The target is bacterial V-type ATP synthase subunit F.

Target sequence: MYKIAVMGDKDSVLGFKALGLEVCPVDSPEEGREALHRMAKENYAIIYMTEQLAAQLPQEIARYKDALTPAIILIPGKEGSLGIGMANVKTAVERAVGADIL

Starting binder: NNWEDLTPDEKTAATARSMLLNALLFFAQEYLSKVESSDLNRDQVDFIYRKVRLSYVTPYPDVKDGMSEDDLETVRRIERIIEILKEKAKAAN

Predicted starting complex, target first:
Amino acid sequence: MYKIAVMGDKDSVLGFKALGLEVCPVDSPEEGREALHRMAKENYAIIYMTEQLAAQLPQEIARYKDALTPAIILIPGKEGSLGIGMANVKTAVERAVGADIL
Amino acid sequence: NNWEDLTPDEKTAATARSMLLNALLFFAQEYLSKVESSDLNRDQVDFIYRKVRLSYVTPYPDVKDGMSEDDLETVRRIERIIEILKEKAKAAN
């Protein structure tokens, strides 16, 4: 029984309810940290997280790089652009896997 | 994929699905790049393969129904990466 959630600011994530996914809107990195910690205890396989929230939680994301689950997968936020989105993805990947891979 | 025939709710779902598929493709591509550019041991390659494979968990009741050709191509690309990682994990020392 894998659980899947989409986490980020409300305007970026509410549309994913149309896929029947659990949506976890958060208003701050502290709320995001608390939700991520809870979900990691509740056997979530995937947490889709907005790039903007992920950029504020680098240590939490790095904590899960060595865990098989949850996979934290970055999505663009409402205000994300390709340039900003690519920079955030690169930063999160480098932190998640530890070494500079680019 | 007749966009004009979709209801607003169906358009929202199609857009959301495309976004998640593209995000998963980027996730898989970054891990494959790591495996291809780094001197990883077998346990590290196997871990990456399993992590990417497990993240390919579709929440959709029917992967083919309602997907555009672009979405289907994205799915094929993700599946190809998973197969490449599987082969690399078998070949690693």
């Amino acid at each position: 029984m894998y659980k899947i959630a989409v986490m980020g600011d409300k305007d970026s994530v509410l549309g994913f309810k149309a896929l029947g996914l659990e949506v976890c809107p958060v208003d701050s990195p502290e709320e995001g940290r608390e939700a991520l910690h809870r979900m990691a205890k509740e056997n979530y396989a995937i947490i889709y997280m907005t790039e903007q929230l992920a950029a504020q939680l680098p240590q939490e994301i790095a904590r899960y790089k060595d865990a098989l689950t949850p996979a934290i997968i970055l999505i663009p936020g409402k205000e994300g652009s390709l340039g900003i989105g690519m920079a955030n993805v690169k930063t999160a990947v480098e932190r998640a896997v530890g070494a500079d891979i680019l | 994929n007749n966009w004009e025939d979709l209801t607003p709710d169906e358009k929202t779902a199609a857009t959301a699905r495309s976004m998640l598929l593209n995000a998963l493709l980027f996730f898989a591509q970054e891990y494959l790049s790591k495996v291809e550019s780094s001197d990883l041991n077998r346990d590290q390659v196997d871990f990456i393969y399993r992590k990417v494979r497990l993240s390919y968990v579709t929440p959709y009741p029917d992967v083919k129904d309602g997907m555009s050709e672009d979405d289907l191509e994205t799915v094929r690309r993700i599946e190809r990466i998973i197969e490449i990682l599987k082969e690399k994990a078998k070949a690693a020392n």

All structures and outcomes here are computed predictions, and none comes from an assay.

The first variant changes F to G at position 26 and Y to L at position 31, both in the binder's first helix, where neither original residue has a steady contact with the target. Together, these edits favor predicted binding. The new residues make no steady contact either, but the binder shifts on the target. The contacts don't explain the gain, and neither edit can be credited alone. Both carry forward into the baseline.

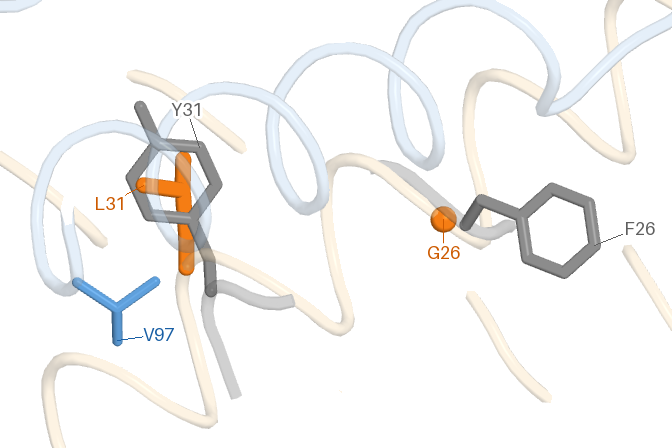
F to G at position 26 and Y to L at position 31 with target V97, showing old side chains in gray, new ones in orange and the target in blue. Here and below, any dashes link polar atoms that lie close in one sampled model; some don't hold up in repeat predictions, and the text doesn't count them.

Next is K to Y at position 51, in the second helix, where the lysine hydrogen bonds to the backbone of target Y64 and A67. According to the structural model, this sharply decreases binding. The variant cannot be placed on the target with confidence. A rigid aromatic ring probably cannot stand in for a flexible, charged donor reaching toward backbone carbonyls, and K51 stays.

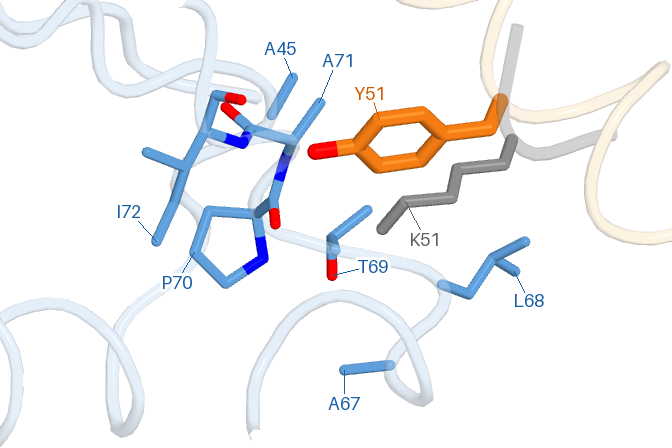
K to Y at position 51, overlaid on the baseline pose near target A67, L68, P70 and A71.

Another variant pairs R to M at position 17 with F to Y at position 47. Binder R17, in the first helix, rests against target L19, while F47, in the second, lies along the target's D66, A67 and L68 loop. With both edits, the binder is predicted to hold the target much less firmly. M17 and Y47 keep those contacts, and Y47 adds hydrogen bonds to the backbone of D66 and L68, but binder K51 loses its bond to target Y64. That loss may contribute, though either edit could be responsible.

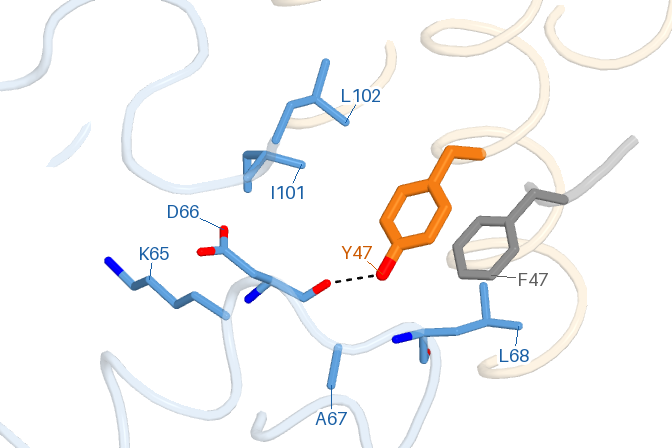
F to Y at position 47, beside target K65, D66, A67 and L68.

D to E at position 9 lengthens a first-helix residue that only grazes target A18. The edit has an essentially neutral influence on predicted binding. The glutamate is just as peripheral and carries the same charge, which likely explains the small effect. The baseline keeps D9.

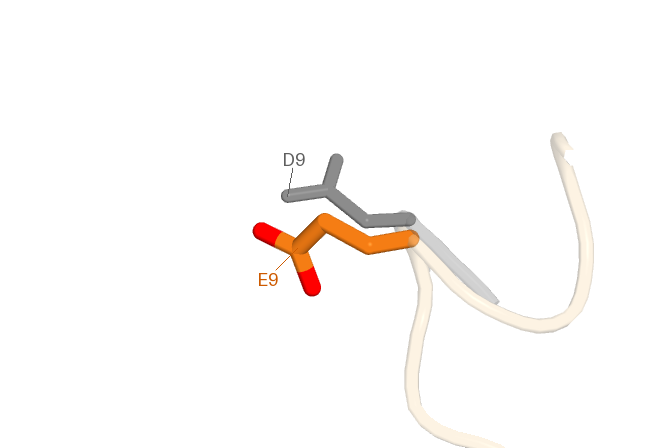
D to E at position 9, with the baseline overlaid on the new pose and no target residue close enough to draw.

Now take L to I at position 20 together with K to R at position 51. Binder L20, in the first helix, sits against target F16, L19 and Y48, and K51 bonds to the backbone of target Y64 and A67. In the model, the pair greatly decreases binding. The pose moves, I20 trades target L19 for L21, and R51 adds a backbone bond to target K65. An extra hydrogen bond is thus no guarantee of improvement. The altered side-chain shapes may fit less well, but their effects can't be separated here.

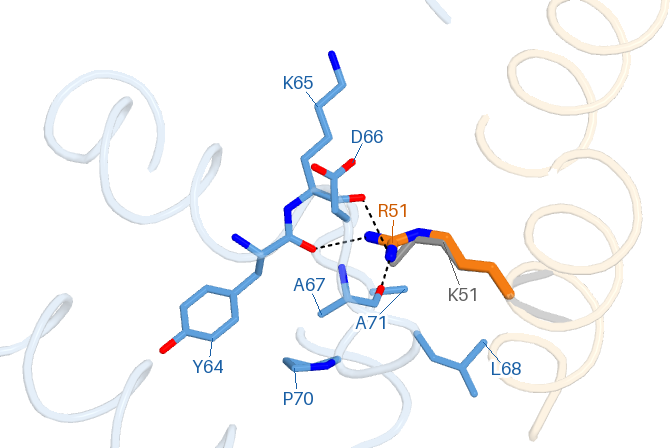
K to R at position 51 near target Y64, K65 and A67, with the baseline overlaid on the new pose.

L to N at position 20 changes only the leucine lying against target F16, L19 and Y48. With asparagine there, the binder is expected to hold the target far less firmly. No reliable bound arrangement emerges. Asparagine is close to leucine in size, so the likely problem is burying a polar amide in a largely hydrophobic patch.

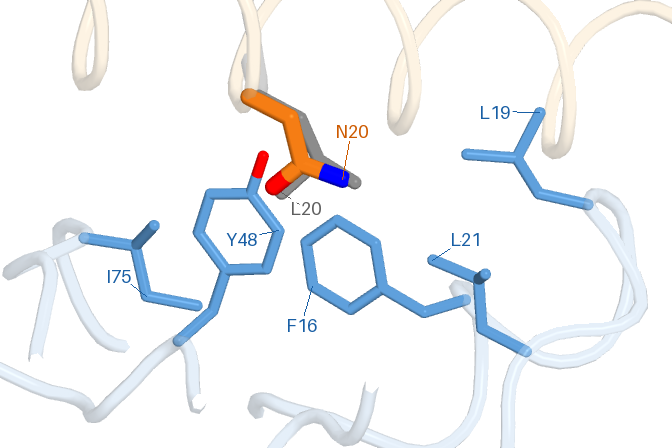
L to N at position 20, overlaid on the baseline pose among target F16, L19, L21, Y48 and I75.

R to G at position 17 removes the side chain that leans on target L19. This strongly disfavors modelled binding. Glycine hardly reaches L19, and the binder changes position. Arginine's long aliphatic stem probably supplies useful packing, and glycine may also loosen the helix.

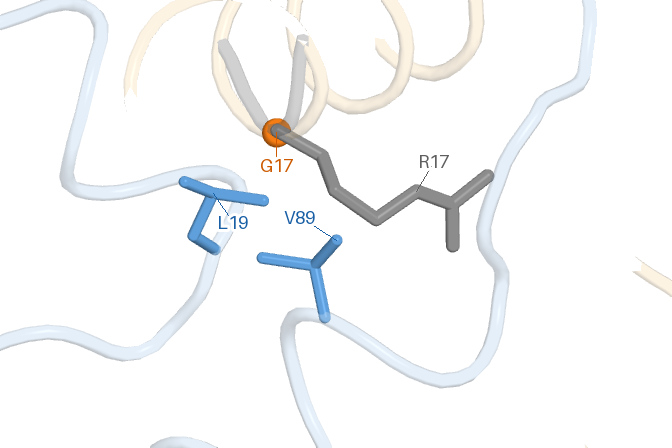
R to G at position 17 near target L19 and V89, with the baseline overlaid on the new pose.

K to R at position 51 returns, this time with L to V at position 54. In the baseline, K51 bonds to the backbone of target Y64 and A67, and L54, a turn along the second helix, touches target L68. The model predicts that the pair decreases binding. In a shifted pose, R51 bonds to the backbone of target Y64, K65 and A67 and lies against K65 and L68, while V54 meets target Y2 and A45. These contacts don't account for the loss. Both arginine variants fall behind, though neither isolates that edit.

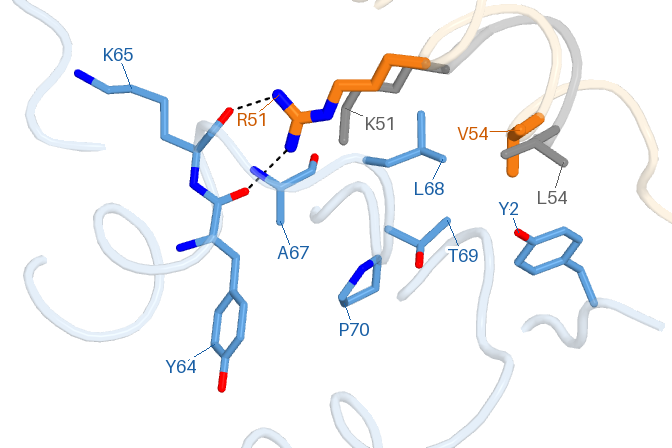
K to R at position 51 and L to V at position 54, with target Y2, Y64, K65, A67 and L68.

M to F at position 19 replaces a first-helix methionine touching target F16 and P76. With this edit, the binder's predicted hold is less firm. The phenylalanine keeps both contacts and also reaches target I75 and V89. Touching more residues need not mean fitting better, and flexible methionine may follow this surface more comfortably than a ring.

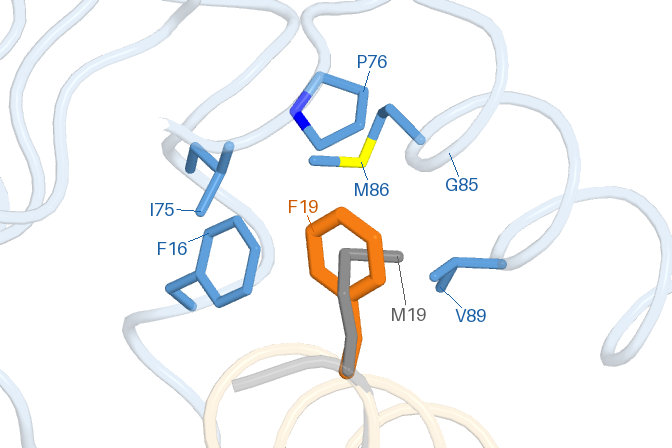
M to F at position 19 among target F16, I75, P76 and V89, with the baseline overlaid on the new pose.

L to G at position 54 takes away the leucine that meets target L68. The edit disfavors computed binding. Glycine makes no lasting contact with the target, so lost hydrophobic packing is a plausible cause, perhaps along with a less stable helix.

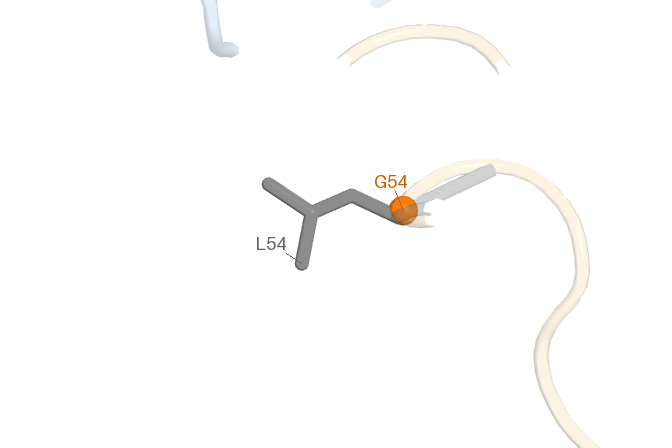
L to G at position 54, with the baseline overlaid on the new pose and no target residue near enough to show.

The next variant combines A to E at position 13 and K to E at position 51. Binder A13, in the first helix, touches target A18, and K51 donates its bonds to the backbone of target Y64 and A67. According to the model, binding drops steeply. The binder has no well-defined placement. Glutamate cannot donate those hydrogen bonds and would face carbonyl oxygens with a negative charge, although crowding at position 13 could also contribute.

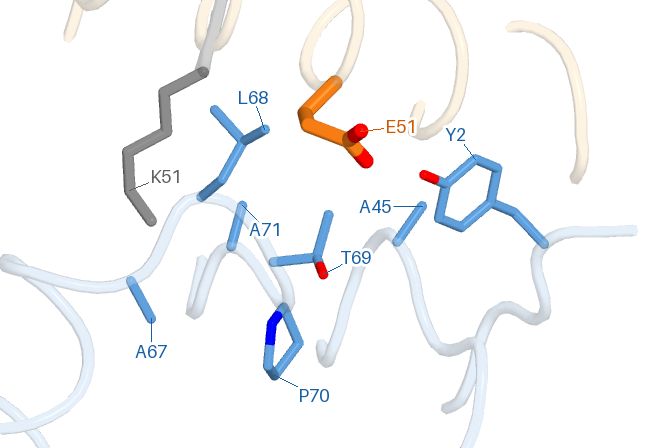
K to E at position 51, overlaid on the baseline pose near target A67, L68, P70 and A71.

L to A at position 20 and A to G at position 23 shorten two first-helix residues. L20 contacts target F16, L19 and Y48, while A23 lightly brushes target Y48, I73, L74 and I75. With the pair, the binder is predicted to grip the target much less firmly. The model finds no dependable pose. Stripping nonpolar surface from this patch is the likely cause, though each edit's share is unknown.

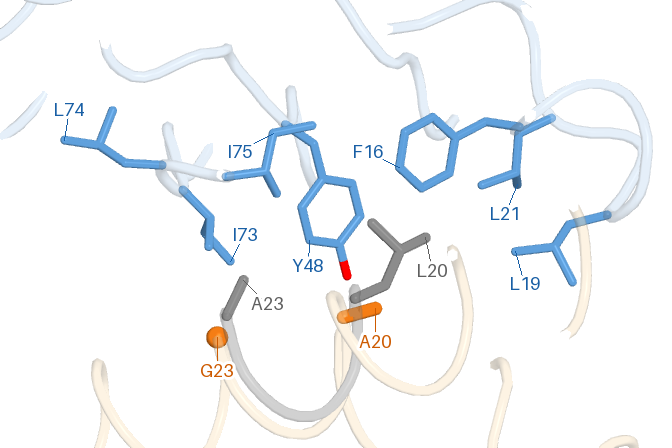
L to A at position 20 and A to G at position 23, overlaid on the baseline pose near target F16, L19, Y48, I73 and I75.

T to Y at position 12 and L to F at position 20 put two aromatic rings on the first helix. The threonine touches target A18, and the leucine touches target F16, L19 and Y48. The combination is roughly neutral for predicted binding. Y12 hydrogen bonds to the backbone of target G15 and F16 and contacts G15 and L19, while F20 reaches target V6, F16, L21, Y48 and I75. As the pose shifts, the binder gains contacts elsewhere with target I4 and I75, but its A13 and A16 lose target A18 and L19, respectively. Gains and losses may cancel, and the baseline is unchanged.

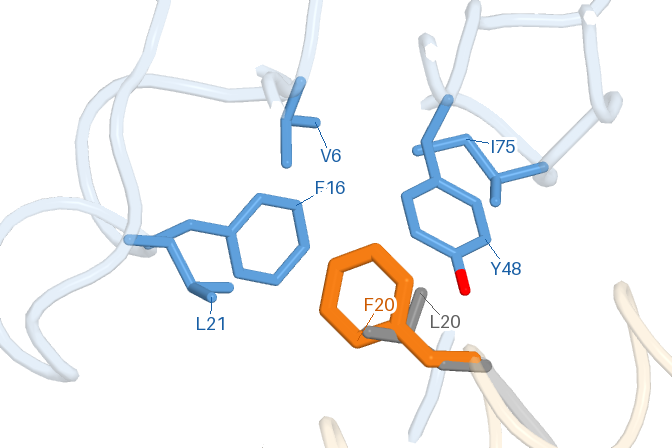
L to F at position 20 among target V6, F16, L21, Y48 and I75, with the baseline overlaid on the new pose.

D to V at position 62 replaces a second-helix aspartate that has no steady contact with the target. According to the structural model, this greatly increases binding. Valine settles against target L19 and L21. Binder K51 also gains a backbone bond to target K65 and a contact with A71, and binder P59 picks up target I4. The likely reason is that a nonpolar side chain can cover two leucines where a carboxylate would be costly to bury. This variant becomes the baseline.

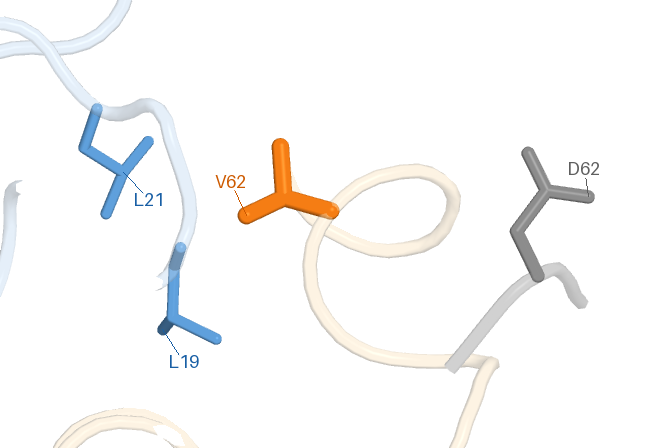
D to V at position 62 beside target L19 and L21, with the earlier binder overlaid on the new pose.

K to M at position 51 replaces a lysine that now bonds to the backbone of target Y64, K65 and A67 and lies against L68 and A71. With methionine, the binder's modelled hold is far weaker. No trustworthy pose is found. Methionine offers a similarly slender chain without the ammonium group, which suggests that lysine's charged, hydrogen-bonding tip is what matters.

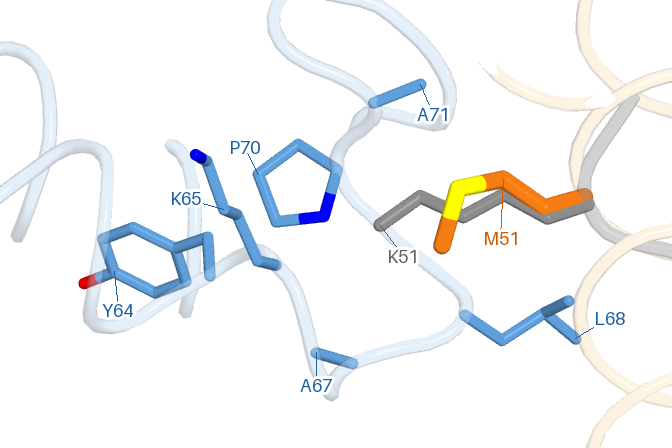
K to M at position 51, overlaid on the baseline pose near target Y64, K65, A67, L68 and A71.

F to Y at position 27 adds a hydroxyl to a first-helix ring resting on target A71 and I73. The edit has little influence on predicted binding. Tyrosine keeps both contacts, so the shared ring presumably does the work. Binder K51 swaps its backbone bond from target K65 to L68 and loses touch with A71. F27 stays in the baseline.

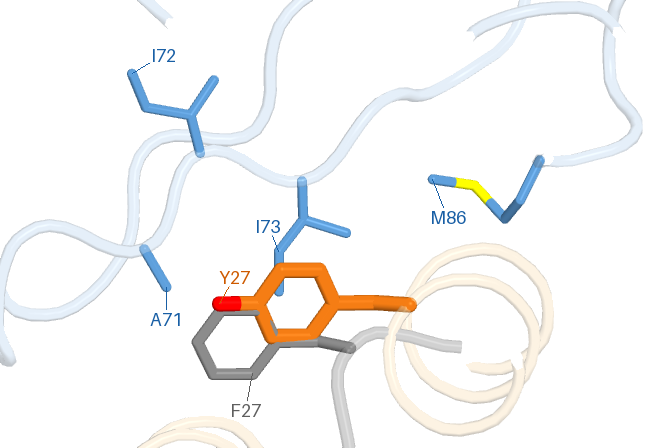
F to Y at position 27, with target A71, I72, I73 and M86.

T to I at position 58 alters a second-helix residue in contact with target I4 and A45. In the model, binding is about unaffected. Isoleucine additionally reaches target Y2 and I46, but binder F27, L54 and P59 lose their contacts with target A71, Y2 and I4, respectively. Packing seems to be redistributed with no net benefit, and T58 is retained.

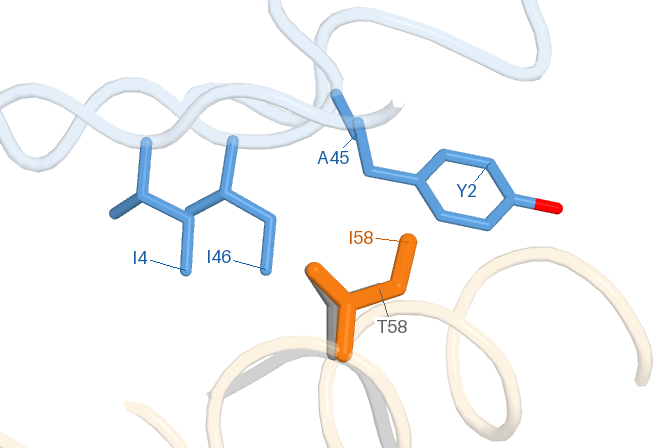
T to I at position 58 among target Y2, I4, A45 and I46, with the baseline overlaid on the new pose.

P to L at position 59 replaces a second-helix proline touching the target's strand residues I4 and I46. With leucine, the binder is predicted to hold the target more firmly. L59 itself contacts only I4. Elsewhere, binder L20 gains a hydrogen bond from its backbone to target Y48 while losing target L19, binder A23 settles against Y48, and binder T58 reaches target Y2. The benefit may be indirect, since removing a proline could relax the helix and let the binder seat better. The edit is kept.

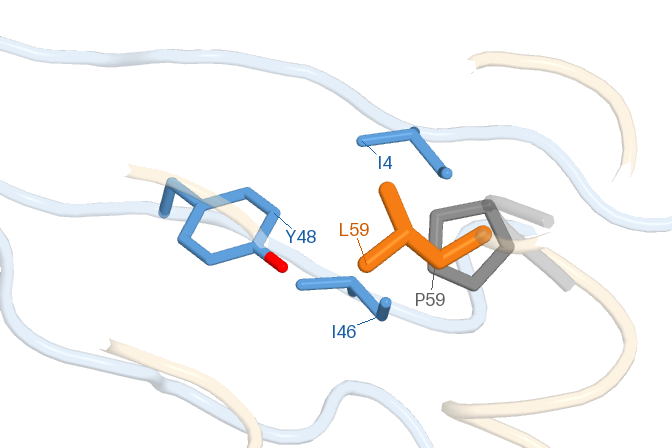
P to L at position 59, with target I4, I46 and Y48.

That variant is the best overall, with a confidently modelled interface and much better predicted binding than the start. It carries F to G at position 26, Y to L at position 31, D to V at position 62 and P to L at position 59.

Final binder: NNWEDLTPDEKTAATARSMLLNALLGFAQELLSKVESSDLNRDQVDFIYRKVRLSYVTLYPVVKDGMSEDDLETVRRIERIIEILKEKAKAAN

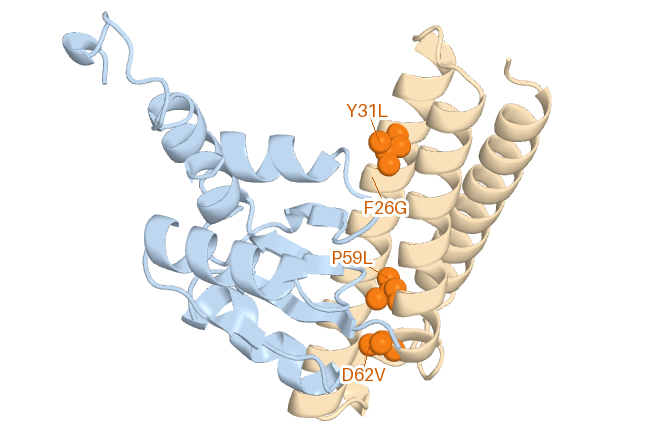
The final complex, with the target in pale blue, the binder in pale orange and side chains that differ from the start as orange spheres.

For this target, the predictions favor a broad hydrophobic face with a specific polar anchor. The anchor is lysine at binder position 51, bonding to the target backbone at Y64, K65 and A67. Tyrosine and methionine there are strongly disfavored, and glutamate and arginine, tried only alongside other edits, also appear in poorer variants. Binder position 20 calls for a sizable nonpolar side chain against target F16 and Y48. Leucine suits it, and phenylalanine is tolerated when paired with tyrosine at position 12.

Around those two binder sites, the predictions favor valine at 62 near target L21, leucine over proline at 59, leucine at 54 against target L68, methionine over phenylalanine at 19, and arginine's long side chain at 17 over target L19. Either phenylalanine or tyrosine serves at 27, and either threonine or isoleucine at 58. They argue against glycine at 17 or 54, against a polar side chain like asparagine at 20, and against judging an edit by the contacts it adds without checking what happens across the rest of the interface.